# Nanobody edits against a bacterial 4a-hydroxytetrahydrobiopterin dehydratase

Charged and nonpolar groups lie side by side at this site on a bacterial 4a-hydroxytetrahydrobiopterin dehydratase. Its strands present lysine, arginine and glutamate among threonines and phenylalanine, with loops and helices at the margins. A binder must cover the nonpolar surface without stranding polar groups that water would otherwise satisfy.

Target sequence: MWKEEDNRLKRTFKFNDFQEAFAFMTRVAFLAESHNHHPNWSNVYNTVIIELTTHDTGNLITEKDRKLAAAIDAI

Starting nanobody (VHH): EVQLQASGGGFVQPGGSLRLSCAASGATSGIYETGWFRQAPGKEREFVSAIVEVLGVEHYYADSVKGRFTISRDNSKNTVYLQMNSLRAEDTATYYCAWEGIGGSKPNYTYWGQGTQVTVSS

Structure prediction before any mutation:
Amino acid sequence: MWKEEDNRLKRTFKFNDFQEAFAFMTRVAFLAESHNHHPNWSNVYNTVIIELTTHDTGNLITEKDRKLAAAIDAI
Amino acid sequence: EVQLQASGGGFVQPGGSLRLSCAASGATSGIYETGWFRQAPGKEREFVSAIVEVLGVEHYYADSVKGRFTISRDNSKNTVYLQMNSLRAEDTATYYCAWEGIGGSKPNYTYWGQGTQVTVSS
């Protein structure tokens, strides 16, 4: 579930192991590059945390953030 | 399969308080996040609050409810609560709870409960 807090979209993803988390991150990286819109994110073992915001609007949530979030959900 | 029951809604005057409950039953293993969302007639569903338990316990609040709402969990009863204080007319909505868990070949699943109505009116 994408949470809206402090003008950011944030979602936590949990996997069975690191290999599944890393494969997911690789797919997200390809989507981010194709959208020319990149997340602030972190990974610890089986957990991936993704934050989306648009810096050139003063760190507000924009359609770019929502489109990338929807593409990530479709993986 | 997880089944979610949201309850505790009702009619309240501005400035009043309500406590919503989200009780879960069924196969609850792998669940790492519980959230509250709301939808007013003619509007999109919006995020309200969430509790996330993956790297410790974290609490999230939409900016519109920070300082007024508090999310908590009673693990002995598999129940998540939303304490809503200083209620305003704009808080009037159907409130839904949802759970997020690890799902097989997909990274996660979101399960939605039935909504409970909150009406704030003088």
């Amino acid at each position: 579930m994408w949470k809206e807090e402090d003008n950011r979209l944030k979602r936590t993803f949990k996997f069975n192991d690191f290999q599944e988390a890393f494969a997911f991150m690789t797919r997200v990286a390809f989507l981010a590059e194709s959208h020319n819109h990149h997340p602030n994110w972190s990974n610890v073992y089986n957990t991936v945390i993704i934050e989306l915001t648009t810096h050139d609007t003063g760190n507000l949530i924009t359609e770019k953030d929502r489109k990338l979030a929807a593409a990530i959900d479709a993986i | 399969e997880v089944q979610l029951q949201a309850s505790g809604g009702g009619f309240v005057q501005p400035g009043g308080s309500l406590r919503l409950s989200c009780a879960a039953s069924g196969a609850t293993s792998g669940i790492y996040e519980t959230g509250w969302f709301r939808q007013a007639p003619g509007k999109e569903r919006e995020f309200v609050s969430a509790i996330v338990e993956v790297l410790g316990v974290e609490h999230y609040y939409a900016d519109s409810v920070k300082g007024r709402f508090t999310i908590s969990r009673d693990n002995s009863k598999n129940t998540v609560y939303l304490q809503m204080n200083s209620l305003r007319a704009e808080d009037t909505a159907t409130y839904y709870c949802a759970w997020e868990g690890i799902g097989g070949s997909k990274p996660n699943y979101t399960y939605w409960g039935q909504g409970t109505q909150v009406t704030v009116s003088s």

Numbering runs sequentially along each chain and follows no antibody scheme. All structures and outcomes here come from computation, and none is measured in an experiment. A script chooses the edits, and each variant is compared with the parent, the best design up to that point. Edited positions always belong to the binder.

## CDR1 and CDR3 along the target strand

The first variant combines Y to F at position 32, S to G at position 105 and Y to E at position 109. Y32, in CDR1, lies against target T12 and K14 and hydrogen bonds to the T12 backbone, while the two CDR3 residues have no lasting contact. The variant ranks higher and becomes the parent. F32 keeps the nonpolar contacts without the hydrogen bond, G105 and E109 stay off the target, and binder N108 gains a hydrogen bond to the target K14 backbone. The hydroxyl appears dispensable, but no single edit can be credited.

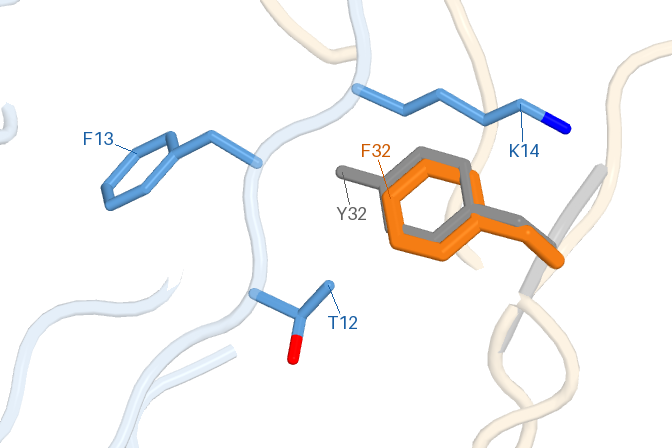
Y to F at position 32 beside target T12, F13 and K14, with the old side chain gray, the new one orange and target residues blue. These views use one predicted model apiece and draw its polar contacts as dashes; the description keeps to bonds found in a majority of the models.

Next come E to I at position 100 and N to Y at position 108, both in CDR3. E100 touches target M1, hydrogen bonds to its backbone and forms a salt bridge with target R11. N108 meets target F13 and the K14 backbone. This pair ranks far lower, and the complex cannot be placed reliably. Isoleucine can supply neither polar interaction of E100, a plausible cause, although the larger Y108 may contribute.

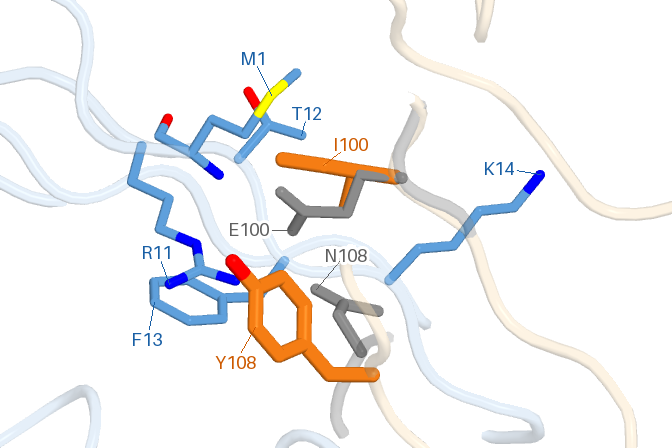
E to I at position 100 and N to Y at position 108, laid onto the parent's pose near target M1 and R11 to K14.

## CDR2 and the strand face

E to D at position 53 shortens a CDR2 side chain that does not engage the target. The ranking is essentially unchanged, and the parent stays. D53 is also out of contact, so keeping the charge while removing one carbon probably matters little here.

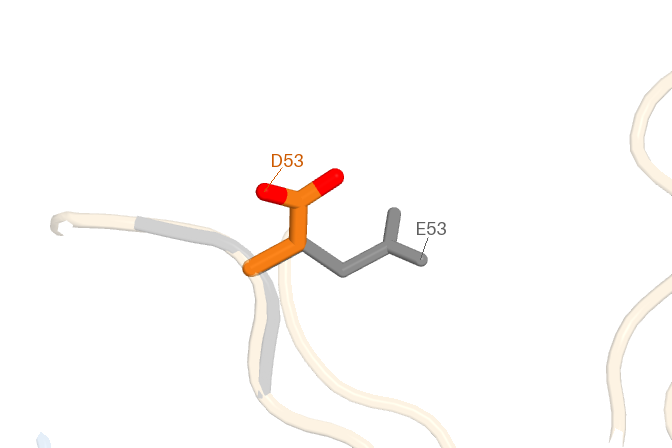
E to D at position 53, with no target residue close enough to draw.

V to Y at position 52 replaces a small branched residue resting against target K3 and T12. The variant ranks lower. Y52 retains only T12, and binder V54 loses its own contact with that threonine. The ring may be too large for the space, displacing its neighbors.

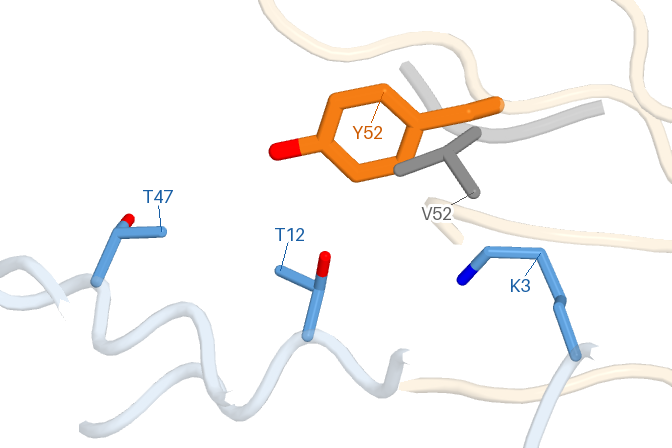
V to Y at position 52, shown with target K3, T12 and T47.

Further along CDR2, E to T at position 58 removes a charge that has no regular partner on the target. It ranks higher, so T58 is carried forward. The threonine makes no contact either, but binder L55 now reaches target V44 and T47, and binder Y60 meets target E5 while losing its hydrogen bond to target K10. The benefit seems indirect, perhaps through how the loop sits.

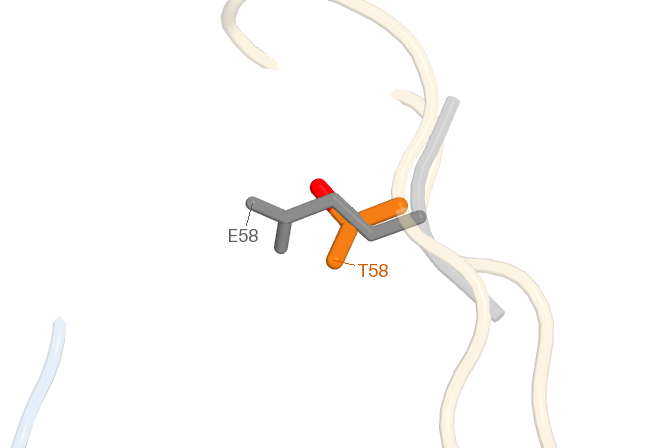
E to T at position 58, with no target residue within drawing range.

## The surface around target M1 and K14

F to I at position 32 exchanges the ring lying over target T12 and K14 for a branched chain. A lower ranking follows. I32 reaches only K14, and although CDR3 gains backbone hydrogen bonds elsewhere, binder N108 loses its bond to the target. A flat ring probably covers this stretch of strand better.

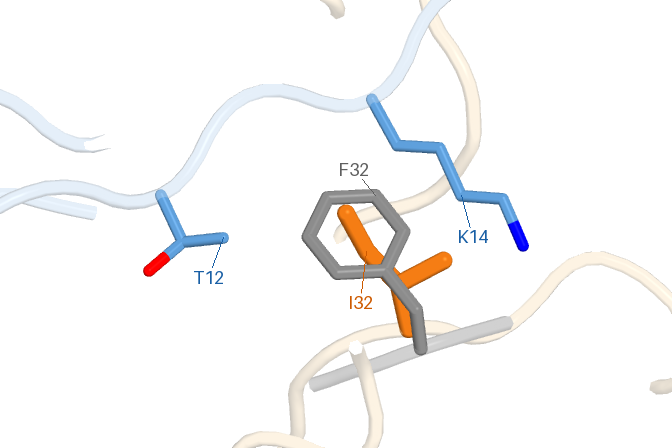
F to I at position 32, beside target T12 and K14.

Another variant joins V to Q at position 54, A to W at position 98 and E to Y at position 100. V54 touches target K14 and T47, A98 touches target M1, and E100 links M1 and target R11. The result ranks far lower and yields no dependable model of the complex. Loss of the acid and crowding of M1 by large rings are both plausible causes, and Q54 cannot be judged separately.

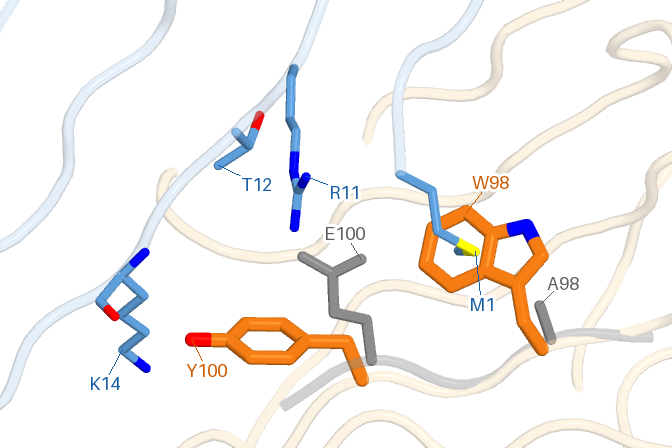
A to W at position 98 and E to Y at position 100, laid onto the parent's pose with target M1, R11, T12 and K14.

F to Y at position 32, G to S at position 105 and E to Y at position 109 together restore three starting residues. Of the outgoing residues, only F32 contacts the target, at T12 and K14. The reversal ranks lower. Y32 regains its hydrogen bond to the T12 backbone, while binder N108 trades the target K14 backbone for R11. This agrees with the first variant and shows that restoring a hydrogen bond need not improve a design.

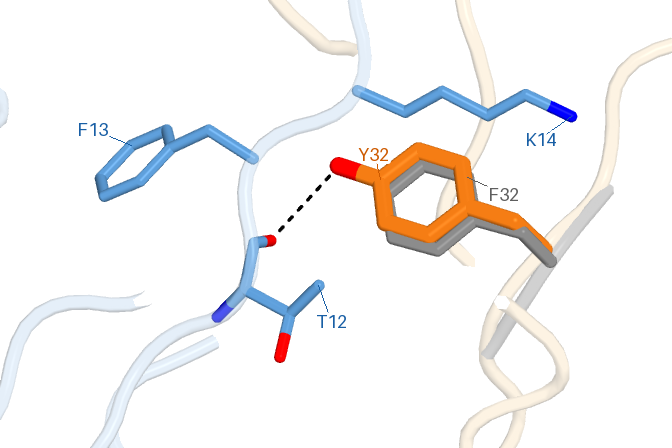
F to Y at position 32, next to target T12, F13 and K14.

## The nonpolar flanks and the floor of the site

V to Y at position 54 is paired with P to N at position 107. V54 lies against target K14 and T47, and P107 against target F15 and F24. Together the edits rank lower. Y54 keeps the valine's partners, but N107 leaves the target and binder L55 loses target V44 and T47. An amide is a poor match for phenylalanine rings, though disturbance of CDR2 could also explain the drop.

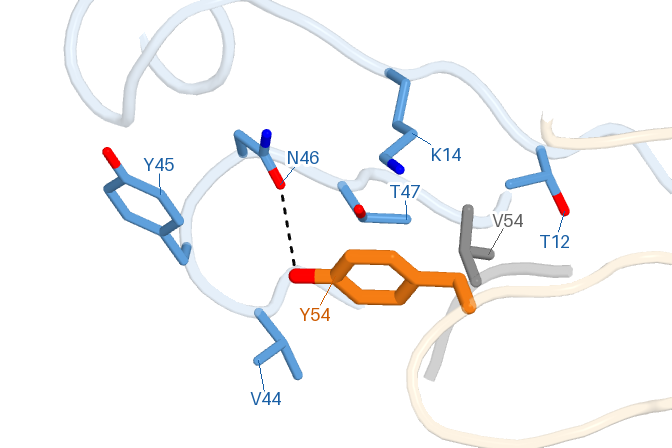
V to Y at position 54, among target T12, K14 and V44 to T47.

G to Q at position 35 adds a side chain where the binder only grazes target M1. The variant ranks level with the parent and is not kept. Q35 contacts M1 and hydrogen bonds to its backbone, and binder W112 joins in, but binder E33, A98 and E100 lose their packing against the methionine. The gains and losses appear to cancel.

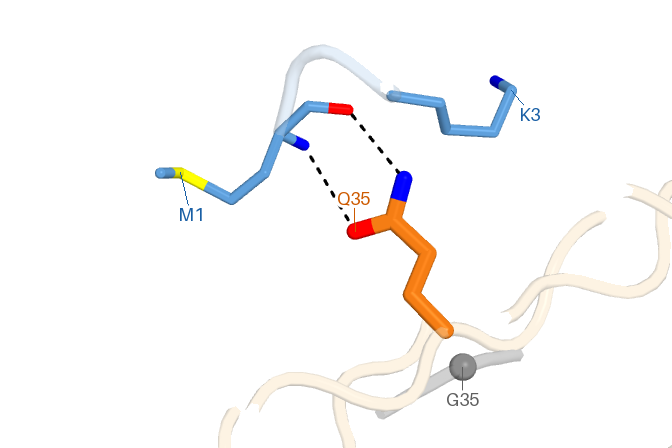
G to Q at position 35, with target M1 and K3.

Within CDR3, A to L at position 98 accompanies I to K at position 102 and N to Y at position 108. The old residues touch target M1, K14 and the K14 backbone, respectively. This combination ranks lower. L98 still meets M1, K102 moves to target F15 and N16 with a hydrogen bond to the latter, and Y108 lies against target R11 and F13 and bonds to the target D73 backbone. These contacts may fail to compensate for leaving K14, but the responsible edit is unclear.

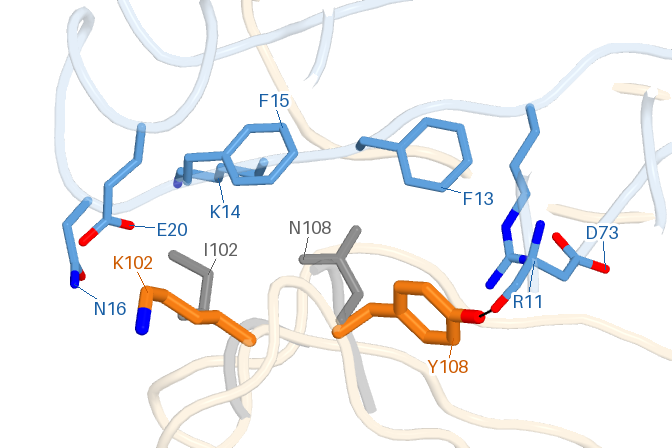
I to K at position 102 and N to Y at position 108, with target R11, F13 to N16, E20 and D73.

On its own, A to I at position 98 enlarges a side chain adjoining target M1. The ranking holds steady, and A98 remains. I98 and binder W112 touch the methionine, while binder E33 and E100 stop packing against it. Moderate bulk seems to redistribute contact without improving it.

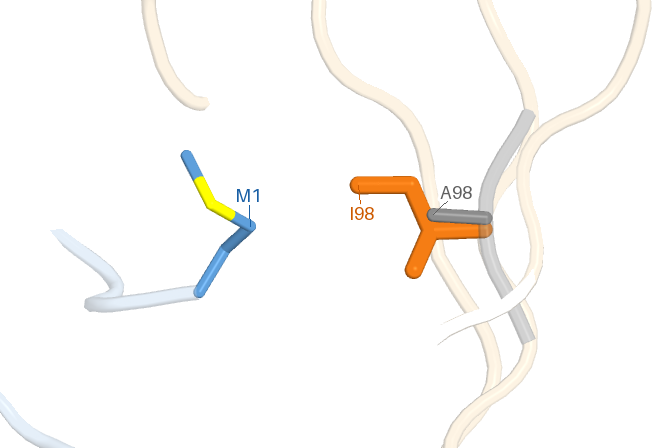
A to I at position 98, beside target M1.

G to Q at position 35 returns alongside L to E at position 55. G35 skims target M1, and L55 covers target V44 and T47. The pair ranks lower. Q35 again bonds to the M1 backbone, whereas E55 falls out of contact. Since Q35 alone is neutral in this parent, the likely cost is a carboxylate where leucine suits a largely nonpolar patch.

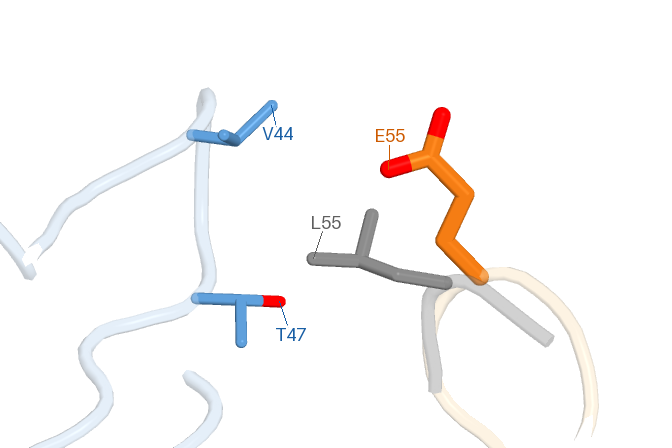
L to E at position 55, near target V44 and T47.

## The CDR3 loop and its neighbors

G to S at position 105 alters a residue that stands clear of the target. The variant ranks neither higher nor lower and is set aside. S105 stays clear too. The cost of the earlier triple reversal therefore probably lies at position 32, position 109 or both.

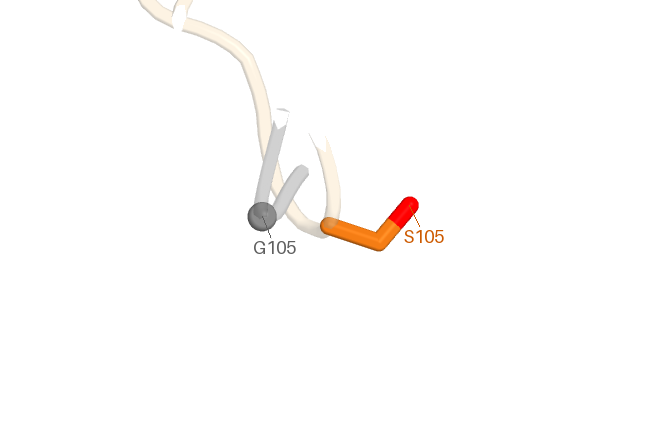
G to S at position 105, with no target residue near enough to show.

E to D at position 53 is now combined with N to G at position 108. E53 has no target partner, and N108 hydrogen bonds to the target K14 backbone. The variant ranks higher, and both edits enter the parent. G108 only brushes target R11, but binder G103 now forms a backbone-to-backbone hydrogen bond with K14, binder F32 gains target F13, and binder I102 gains target F15. D53 remains out of contact and was neutral in an earlier parent, so the glycine is the likelier cause, perhaps letting the loop settle against the strand.

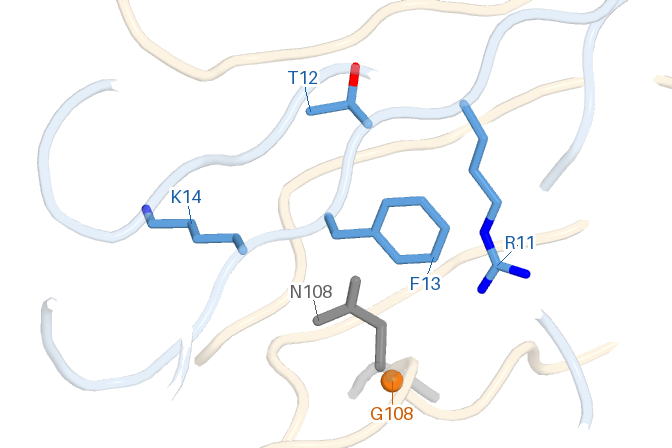
N to G at position 108, alongside target R11, T12, F13 and K14.

The next edits are F to Y at position 32, G to R at position 103 and G to Y at position 104. F32 spans target T12 to K14, G103 bonds to the K14 backbone, and G104 lightly touches target F15, N16 and E20. The ranking barely moves, and the parent is retained. Y32 keeps only K14 and R103 disengages, while Y104 meets E20 and the backbones of binder G105 and G108 bond to target E20 and R11. The new contacts may offset the losses.

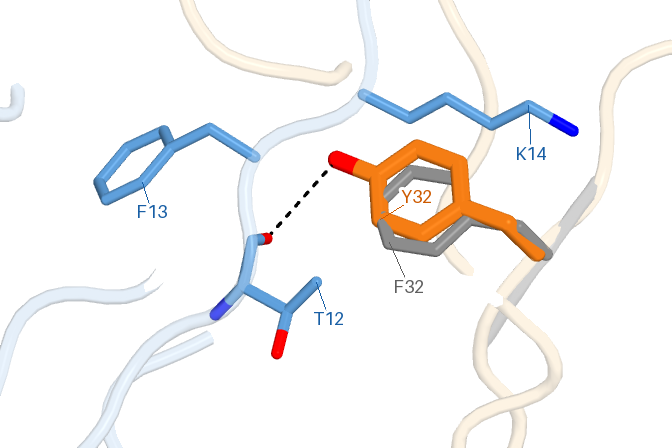
F to Y at position 32, shown with target T12, F13 and K14.

E to A at position 100 comes with G to S at position 105. E100 holds the target M1 backbone and R11, and in this parent the G105 backbone hydrogen bonds to target R27. The variant ranks far lower. Neither new residue contacts the target, and binder K106 and P107 lose their hold near its C terminus. Removal of the acid is the main suspect, although the earlier tolerance of S105 comes from a parent without the R27 bond.

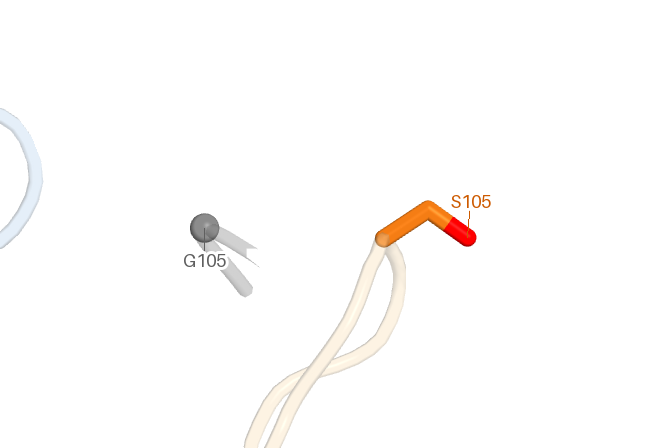
G to S at position 105, with the parent laid onto the variant's pose and no target residue close enough to draw.

E to D at position 33 is combined with A to E at position 98 and G to S at position 103. E33 touches target M1 and forms a salt bridge with target K3, A98 adjoins M1, and G103 bonds to the target K14 backbone. The ranking is far lower. D33 keeps the salt bridge but loses M1, E98 meets M1, S103 only grazes K14, and binder F32 loses its contacts with the strand. Burying another acid near binder E100 may be costly, as may the lost backbone bond.

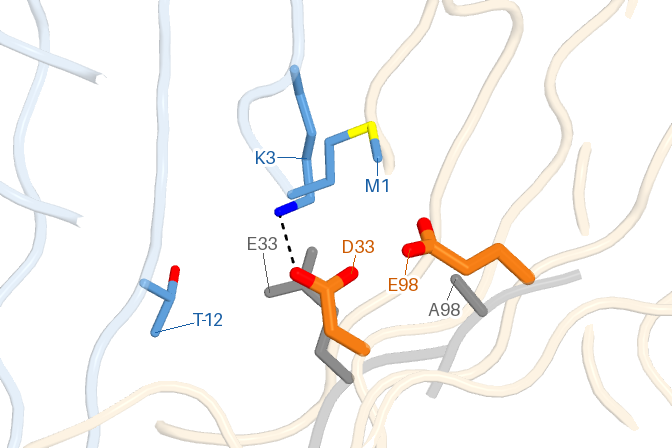
E to D at position 33 and A to E at position 98, with target M1, K3 and T12.

## The resulting design

The best design carries F32, D53, T58, G105, G108 and E109. It ranks far higher than the start, and its interface is predicted with confidence, although actual binding is untested.

Final sequence: EVQLQASGGGFVQPGGSLRLSCAASGATSGIFETGWFRQAPGKEREFVSAIVDVLGVTHYYADSVKGRFTISRDNSKNTVYLQMNSLRAEDTATYYCAWEGIGGGKPGETYWGQGTQVTVSS

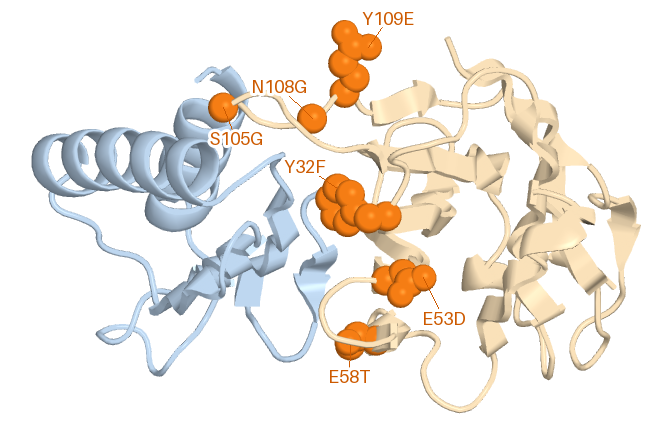
The whole final complex, with the target pale blue, the binder pale orange and side chains that differ from the start as orange spheres.

## What the target asks of a binder

The predictions favor a glutamate at binder position 100, linking the target M1 backbone and R11. Every variant replacing it ranks far lower, though each also carries other edits. Binder E33 pairs with target K3, and binder F37, A98 and T110 surround target M1, where moderate added bulk brings no gain and variants with W98 or E98 fare poorly. Framework residues F47, Y60, Y61 and K66 meet target K3 to D6 and K10, but their individual importance is untested.

Along target T12 to K14, the models favor an aromatic ring at binder position 32, with no evident need for a hydroxyl. They also favor a compact CDR3, with G108 apparently letting G103 pair with the target backbone. Nonpolar side chains suit the flanks: binder V52 at target T12, V54 and L55 around target V44 and T47, I102 at target K14 and F15, and P107 near target F13, F24 and I75. The predictions argue against removing the acid at position 100, placing a large ring at 52, a branched chain at 32 or an acid at 55, and, less certainly, putting an amide at 107.